Biochemist: Which surface does this antibody Fv cover on its target, the SRCR domain of human scavenger receptor cysteine-rich type 1 protein M160?

The target sequence is: LRLVNGDGPCSGTVEVKFQGQWGTVCDDGWNTTASTVVCKQLGCPFSFAMFRFGQAVTRHGKIWLDDVSCYGNESALWECQHREWGSHNCYHGEDVGVNCY

The starting Fv is: VH: QVQLQQSGPRLVRPSQTLSLTCAISGDSVSTINSAWSWIRQSPSRGLEWLGRTYYKNFWQNDYAVSVKSRITVNPDTSRNQFTLQLNSVTPEDTALYYCARTPPKKGKEKRLYLDYWGQGTLVTVSS VL: QSALTQPASVSGSPGQSITISCTGTSSDVGEYEYVNWYQQHPDKAPKVLLYEDTKRPSGVSSRFSGSKSGNTASLTISGLQAEDQADYHCSSFLYDRTVVFGGGTKLTVL

The two are predicted to dock like this:
Amino acid sequence: LRLVNGDGPCSGTVEVKFQGQWGTVCDDGWNTTASTVVCKQLGCPFSFAMFRFGQAVTRHGKIWLDDVSCYGNESALWECQHREWGSHNCYHGEDVGVNCY
Amino acid sequence: QVQLQQSGPRLVRPSQTLSLTCAISGDSVSTINSAWSWIRQSPSRGLEWLGRTYYKNFWQNDYAVSVKSRITVNPDTSRNQFTLQLNSVTPEDTALYYCARTPPKKGKEKRLYLDYWGQGTLVTVSS
Amino acid sequence: QSALTQPASVSGSPGQSITISCTGTSSDVGEYEYVNWYQQHPDKAPKVLLYEDTKRPSGVSSRFSGSKSGNTASLTISGLQAEDQADYHCSSFLYDRTVVFGGGTKLTVL
Repeated sequence: LRLVNGDGPCSGTVEVKFQGQWGTVCDDGWNTTASTVVCKQLGCPFSFAMFRFGQAVTRHGKIWLDDVSCYGNESALWECQHREWGSHNCYHGEDVGVNCY
Repeated sequence: QVQLQQSGPRLVRPSQTLSLTCAISGDSVSTINSAWSWIRQSPSRGLEWLGRTYYKNFWQNDYAVSVKSRITVNPDTSRNQFTLQLNSVTPEDTALYYCARTPPKKGKEKRLYLDYWGQGTLVTVSS
Repeated sequence: QSALTQPASVSGSPGQSITISCTGTSSDVGEYEYVNWYQQHPDKAPKVLLYEDTKRPSGVSSRFSGSKSGNTASLTISGLQAEDQADYHCSSFLYDRTVVFGGGTKLTVL
């Protein structure tokens, strides 16, 4: 898990690594609970974790996760409920970003 | 059946704000993942998408780079409509303005197109 | 200036097939961009003919078909009819969530 193209180490587009390849997360159903899990996993502030639109590093990247649903106590984002890895109905205009600050 | 009905003034003076309203029937402006856009058309530039508003987790906006500093698109859930405000207009903003809907996703289809359009409002910017 | 290049005009005779091109950069038309086509008759709002490069909404004739290769999308109208005389616009949804249109193509049916 990492954040890219943000205004600091605790802000940016959410990327997850799967099968050796970084990819983004689609924002369908995304809420503050999922943003909190991301911020916690990164060791960032999380009391005011907020969604923002992501900006993928390239438009050719994979979209790994969609319909992510978290309880809030997960230690990693991929432990939340989600569709099968790589299964989505999205485009990179729907990439998730967070602001942990 | 979704219908979009536009209203607003047809003449605006330079440096003023252009304001248009699009009333929605047969759908809700707050429908999740539907988007509500403004587009304009002129002989010199053809069709030009200006921006949209939509509800996805919260109210969100996307704007064309060319107008980003001057545009605001707002939903009005109580009246089931959305508005365009374009600040500091010049004669180059003279155009036929349309509102339009992007439908919500369906299955694996992203449906990133404009399926219902308003009737159009010709706005002239001049002294 | 439109971001996408279309021919200014094309013409054809009834019964023939014609193709209208829509060319952008690799950032405007490619694997990850979604091209739509709109038909616009005089004094009317545009009407969607194709979306996601090739798909037809319900009620659109199968005479309209689309393709995309490289940085060029194409609209093909087979069995050309007089009512096909109109302006045709392509658009592309970009990865930054913005939309760009082509300059439009006037189709004349002779």

Structural biologist: Mostly loops. The heavy chain covers the target's acidic D27, D28 and E94, its strand residues F51 and F53, and the stretch from N89 to Y91. The light chain shares F53 and Y91 and reaches R59, H60, H92 and G93. All structures and binding changes here are computed predictions, unconfirmed by measurement. Binder residues carry H: or L: for heavy or light chain, target residues have no prefix, and numbering is sequential along each chain.

Biochemist: Call the best design so far the template. Can the H:K105N/H:G107I mutant out-bind it?

Structural biologist: No, it is predicted to fall far short. In the template, H:K105 forms salt bridges with D28 and E94 and hydrogen-bonds to the N89 backbone, while the H:G107 backbone also bonds to N89. The mutant cannot be placed reliably. Lost charge or added bulk could be responsible, but the pair doesn't separate them.

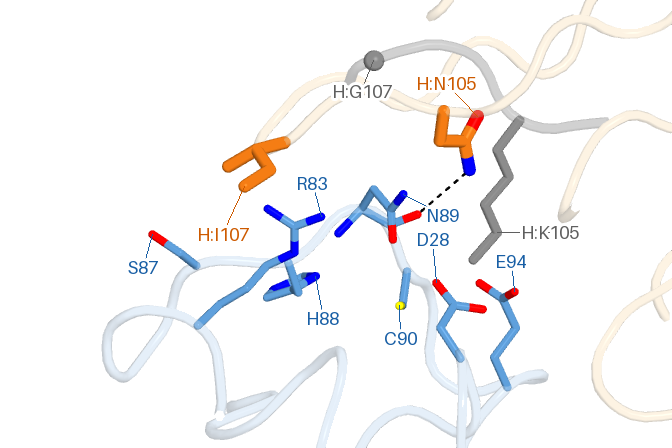
H:K105N/H:G107I near D28, N89 and E94, with old side chains gray, new ones orange and target residues blue. In every panel, a dashed line is a polar contact in that particular model; only those that persist from model to model count as bonds in the text.

Biochemist: If H:F58V were the only difference, would binding remain the same?

Structural biologist: Yes, predicted binding stays about the same. H:F58 rests against F51, whereas valine makes no lasting contact. Elsewhere, H:K108 gains a hydrogen bond to S87 and L:Y95 meets A56, so the aromatic contact seems either minor or compensated.

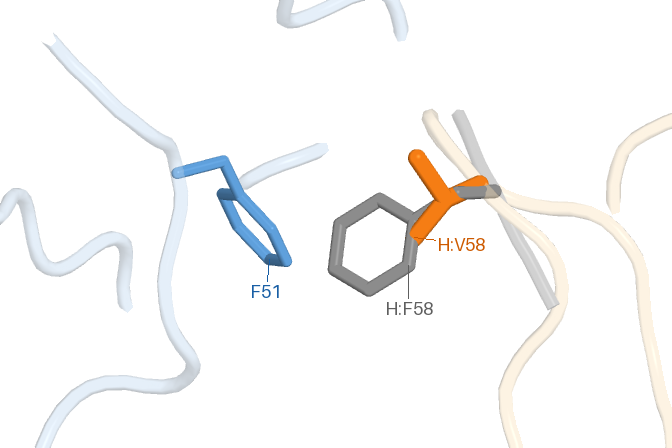
H:F58V beside target F51.

Biochemist: Is H:Q60F an upgrade?

Structural biologist: No, a predicted downgrade. H:Q60 lies against F53, and the mutant has no dependable pose. A ring might seem suited to F51 and F53, but perhaps it is too rigid to fit where glutamine can bend.

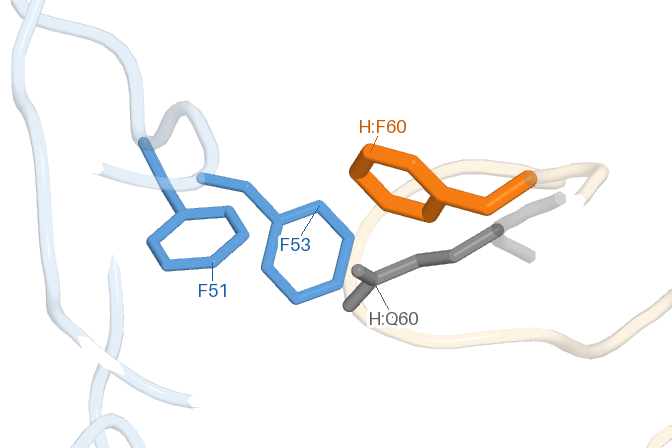
H:Q60F with target F51 and F53.

Biochemist: So if I introduce H:Q60R/L:F93V, does binding go down?

Structural biologist: No, predicted binding goes up, and this becomes the template. H:R60 keeps the F53 contact, adds F51 and forms a salt bridge with D27. L:V93 sits against Y91, which the phenylalanine only grazes. Arginine's long stem and charged tip plausibly suit rings next to an acid, though either mutation could supply the gain.

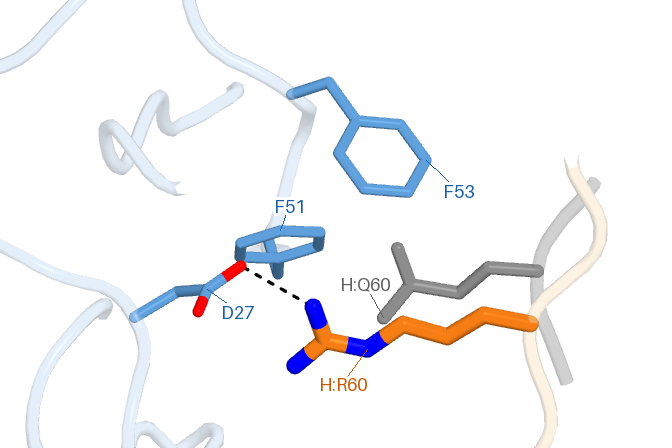
H:Q60R with target D27, F51 and F53.

Biochemist: Can H:K56R out-bind the new template?

Structural biologist: No, it falls short in the prediction. Arginine keeps the lysine's salt bridges to D27, D28 and E94 but loses its close packing against D27 and D28. H:R60 also shifts from F53 toward D27. With charge conserved, I infer that shape matters in this acidic patch.

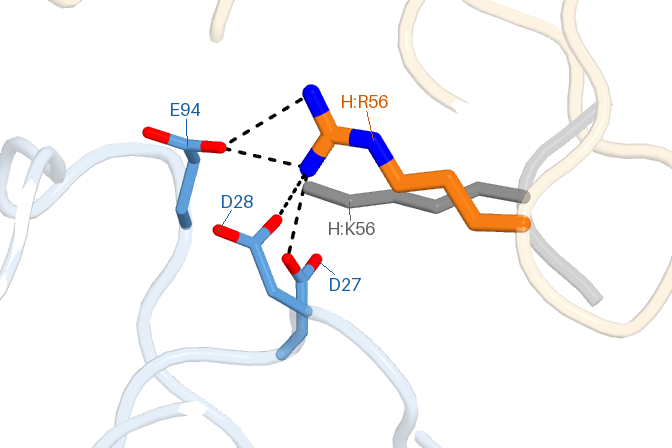
H:K56R among target D27, D28 and E94.

Biochemist: With H:R60N as the only difference, would binding stay the same?

Structural biologist: No, it is predicted to decrease sharply. H:R60 links D27 with F51 and F53, and the asparagine mutant has no trustworthy placement. A side chain that is both short and polar probably serves those rings poorly.

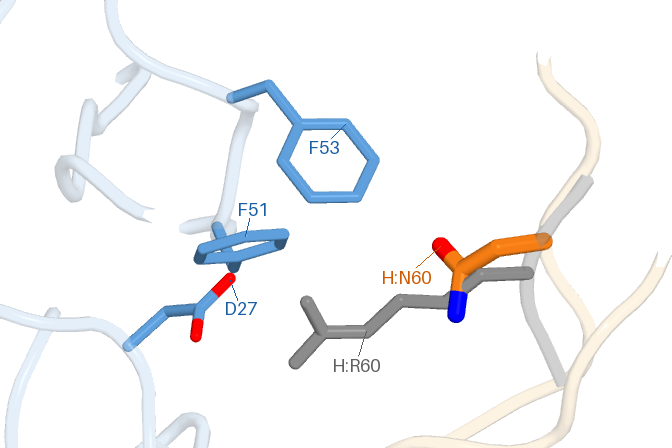
H:R60N near target D27, F51 and F53.

Biochemist: Would H:G107Y be an upgrade?

Structural biologist: No, it is modelled as a downgrade. The H:G107 backbone hydrogen bond to N89 disappears, and tyrosine finds no stable contact in return. Glycine may permit a loop shape that larger residues resist.

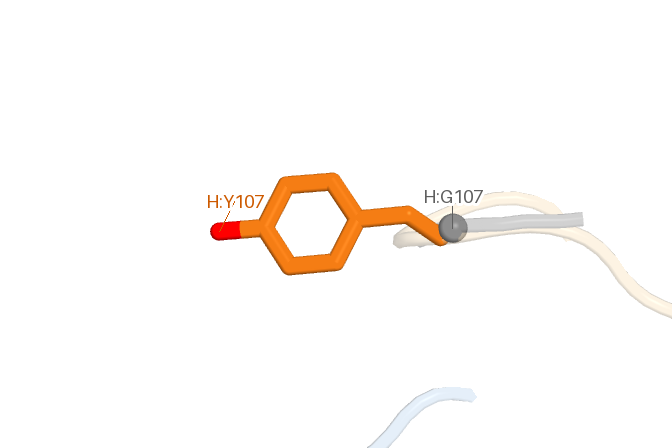
H:G107Y, with no target residue close enough to be drawn.

Biochemist: If I put in H:K108L, does binding drop?

Structural biologist: No, predicted binding holds steady, so the template stays. Lysine only brushes N89, and leucine merely skims R83, S87, H88 and N89. Some contacts shift elsewhere, including loss of the L:E33 salt bridge to R59, but this position looks peripheral.

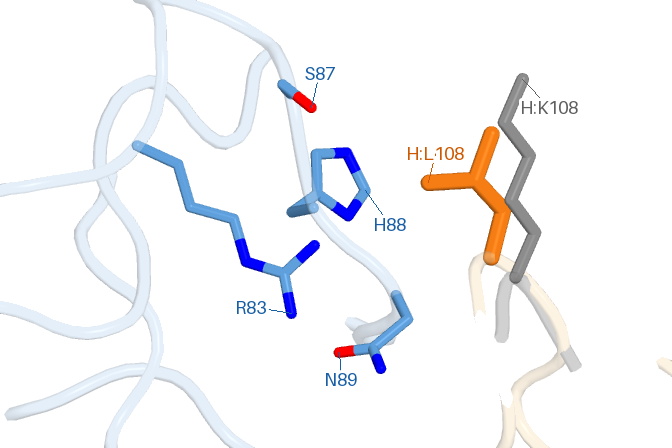
H:K108L alongside target R83, S87, H88 and N89.

Biochemist: Can the H:F58Y mutant beat the template?

Structural biologist: No, the prediction is a tie. Tyrosine leaves F51 to lie against N31 and hydrogen-bond to the T32 backbone. Together with the valine result, that suggests this position need not touch F51.

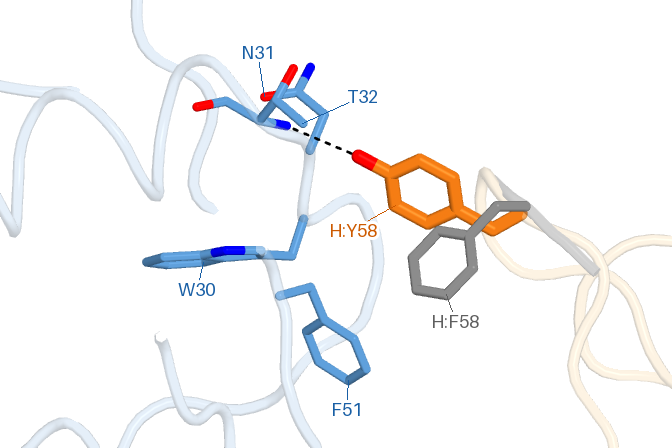
H:F58Y with target W30, N31, T32 and F51.

Biochemist: If only L:Y95A differed, would binding be unchanged?

Structural biologist: Yes, roughly, as computed. L:Y95 leans on R59 and H92. Alanine keeps R59 and adds a hydrogen bond between its backbone and that of G93, while L:Y32 picks up H92. Those replacements may cover for the missing ring.

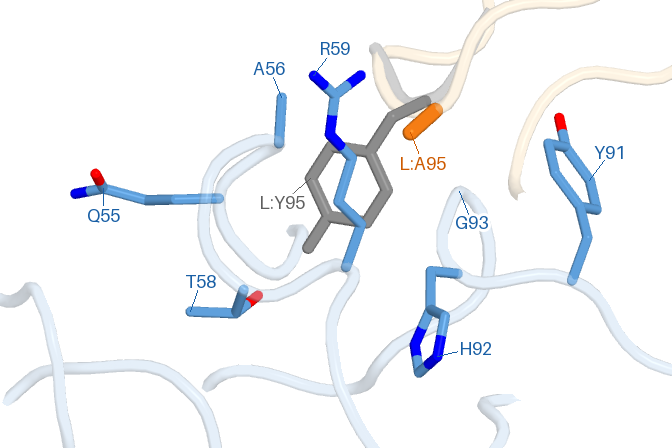
L:Y95A near target R59, H92 and G93.

Biochemist: Is L:V29E an upgrade?

Structural biologist: Yes, a slight predicted upgrade, and it joins the template. Valine has no persistent target contact, while glutamate just reaches R59 and H60. Negative charge near R59 may help, but the contact is marginal, and H:K110 loses its packing with Y91, as does L:Y32 with H60.

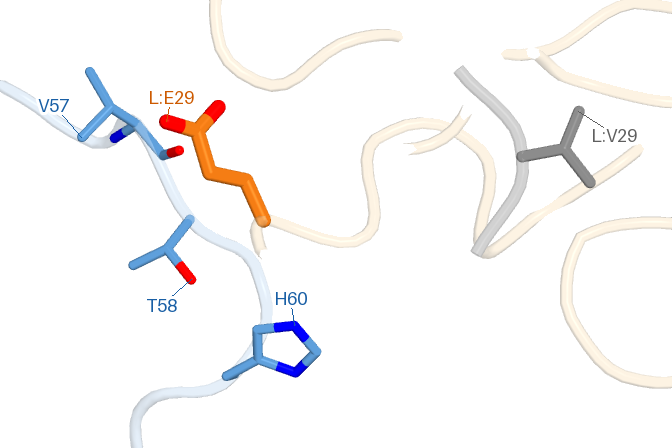
L:V29E near target V57, T58 and H60, with the old binder laid onto the new pose.

Biochemist: So with H:R60L/L:G30D, does binding go down?

Structural biologist: No, it is expected to hold steady, and neither is kept. Leucine retains F51 and F53 but gives up the D27 salt bridge. L:G30 only skirts R59 and H60, whereas aspartate hydrogen-bonds to T58 and H60. Either packing against the rings is enough at H:60, or the new bonds offset the loss.

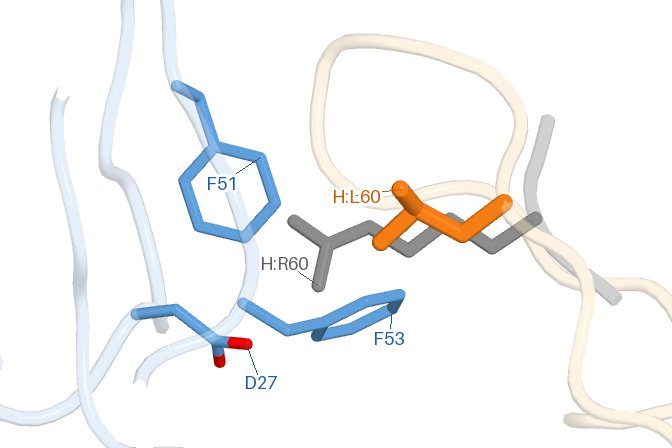
H:R60L with target D27, F51 and F53.

Biochemist: Can H:K105S out-bind the template?

Structural biologist: No, predicted binding falls far short. Serine loses the salt bridges to D28 and E94 and the hydrogen bond to the N89 backbone, with no steady contact of its own. This mutation isolates H:K105, whose reach and charge apparently tie the acidic patch to the N89 loop.

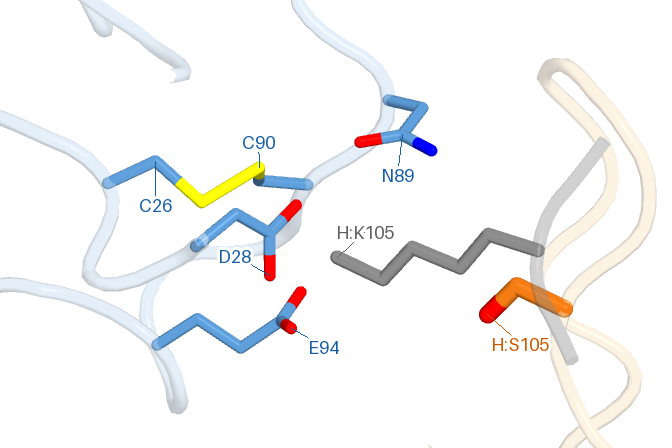
H:K105S among target D28, N89 and E94.

Biochemist: Would binding remain the same with just H:N33G/H:L112P?

Structural biologist: No, it decreases slightly in the prediction. The faint touch of H:N33 on D28 goes, as does the packing of H:L112 against Y91. H:K105 also sits less snugly against D28 and N89. Proline might distort that loop, but I cannot assign the loss to either mutation.

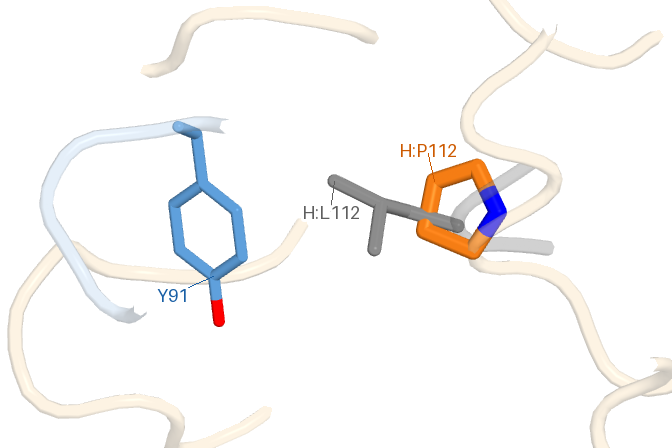
H:L112P beside target Y91.

Biochemist: Is H:L112N/L:E31Y an upgrade?

Structural biologist: No, more of a predicted sidegrade. Asparagine only grazes Y91 and E94, giving up leucine's packing on Y91. L:Y31 trades a backbone hydrogen bond to R59 for packing against R59 and H60 and a hydrogen bond to H60. A loss and a gain may cancel, and the template stands.

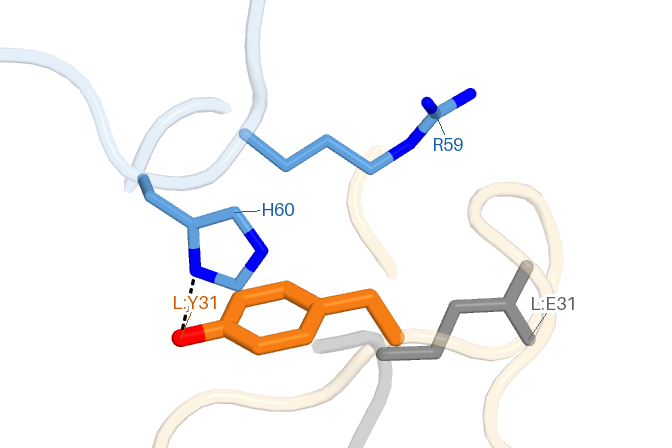
L:E31Y with target R59 and H60.

Biochemist: If I introduce L:D28L, does binding fall?

Structural biologist: No, computed binding rises, and this mutant becomes the template. Neither aspartate nor leucine holds a consistent contact with the target, so the contacts don't explain the gain.

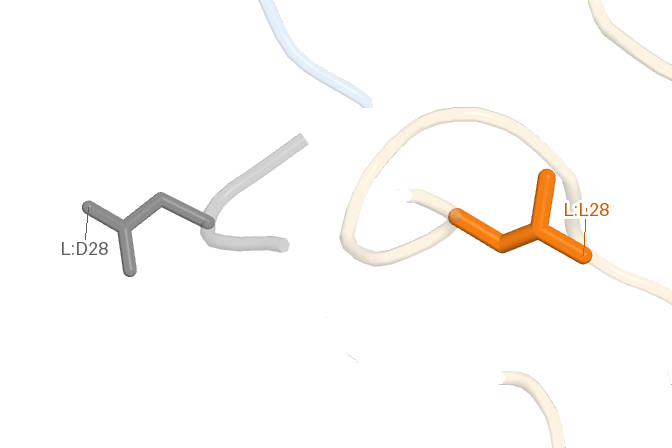
L:D28L, with the old binder laid onto the new pose and no target residue close enough to be drawn.

Biochemist: Can L:G30D alone out-bind that template?

Structural biologist: No, they are predicted to tie. Where glycine hardly meets R59, aspartate packs against it and forms a salt bridge, while L:Y95 loses H92. The bridge may barely repay the cost of taking water away from the charges.

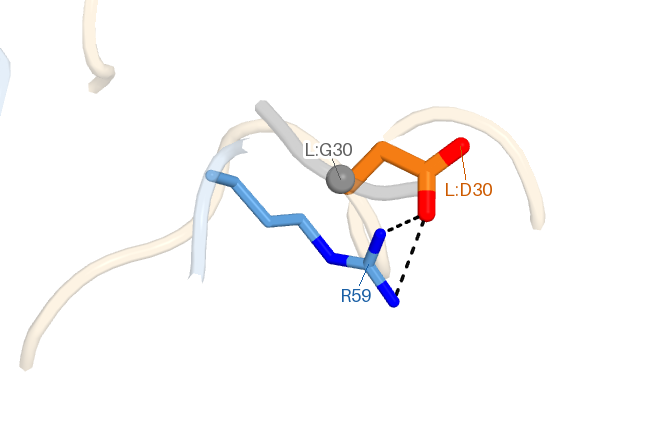
L:G30D beside target R59.

Biochemist: If H:K105L/L:R97T were the only difference, would binding stay the same?

Structural biologist: No, a large decrease is predicted. In the template, H:K105 engages D28, E94 and N89, while L:R97 lies against F53 and G93 and hydrogen-bonds to the G93 backbone. The mutant's pose is too uncertain to read. Given the serine result, losing the lysine could suffice, so the cost of L:R97T remains unknown.

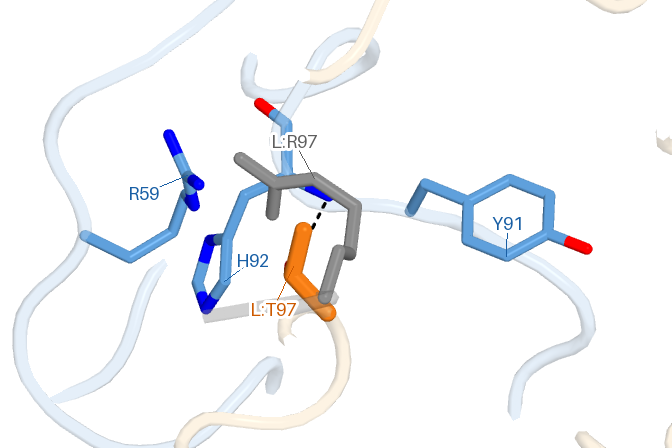
L:R97T near target R59, Y91 and H92, with the old binder laid onto the new pose.

Biochemist: Which design comes out best overall?

Structural biologist: The one carrying H:Q60R/L:D28L/L:V29E/L:F93V. It is predicted to bind far better than the start, with moderate confidence in its modelled interface.

Its sequence is: VH: QVQLQQSGPRLVRPSQTLSLTCAISGDSVSTINSAWSWIRQSPSRGLEWLGRTYYKNFWRNDYAVSVKSRITVNPDTSRNQFTLQLNSVTPEDTALYYCARTPPKKGKEKRLYLDYWGQGTLVTVSS VL: QSALTQPASVSGSPGQSITISCTGTSSLEGEYEYVNWYQQHPDKAPKVLLYEDTKRPSGVSSRFSGSKSGNTASLTISGLQAEDQADYHCSSVLYDRTVVFGGGTKLTVL

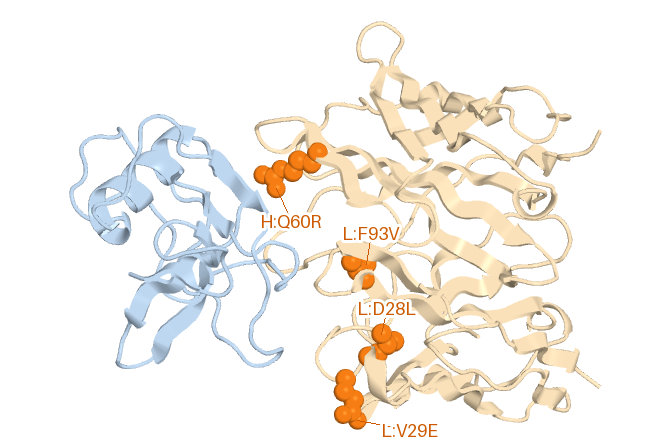
The final complex, with the target pale blue, the binder pale orange and side chains that differ from the start as orange spheres.

Biochemist: What does this target want from a binder?

Structural biologist: The predictions favor lysines facing the acidic patch: H:K105 above all, bridging D28 and E94, and H:K56, where even arginine does worse. They favor glycine at H:107, next to N89. At H:60 they favor a flexible side chain with enough hydrocarbon to cover F51 and F53. Arginine does that and also reaches D27, while leucine ties in the company of L:G30D.

In the final model, H:K110, H:L112, L:V93 and L:Y95 surround Y91, and L:R97 meets F53 and G93, though none of these is individually shown to be essential. Leucine at L:28 and, slightly, glutamate at L:29 are favored despite little direct contact. H:58, H:108 and L:95 tolerate the substitutions seen, and extra contacts around R59 and H60 do not reliably improve predicted binding. The changes to avoid, on these predictions, are removing the charge at H:105, adding bulk at H:107, and placing phenylalanine or a short polar residue like asparagine at H:60.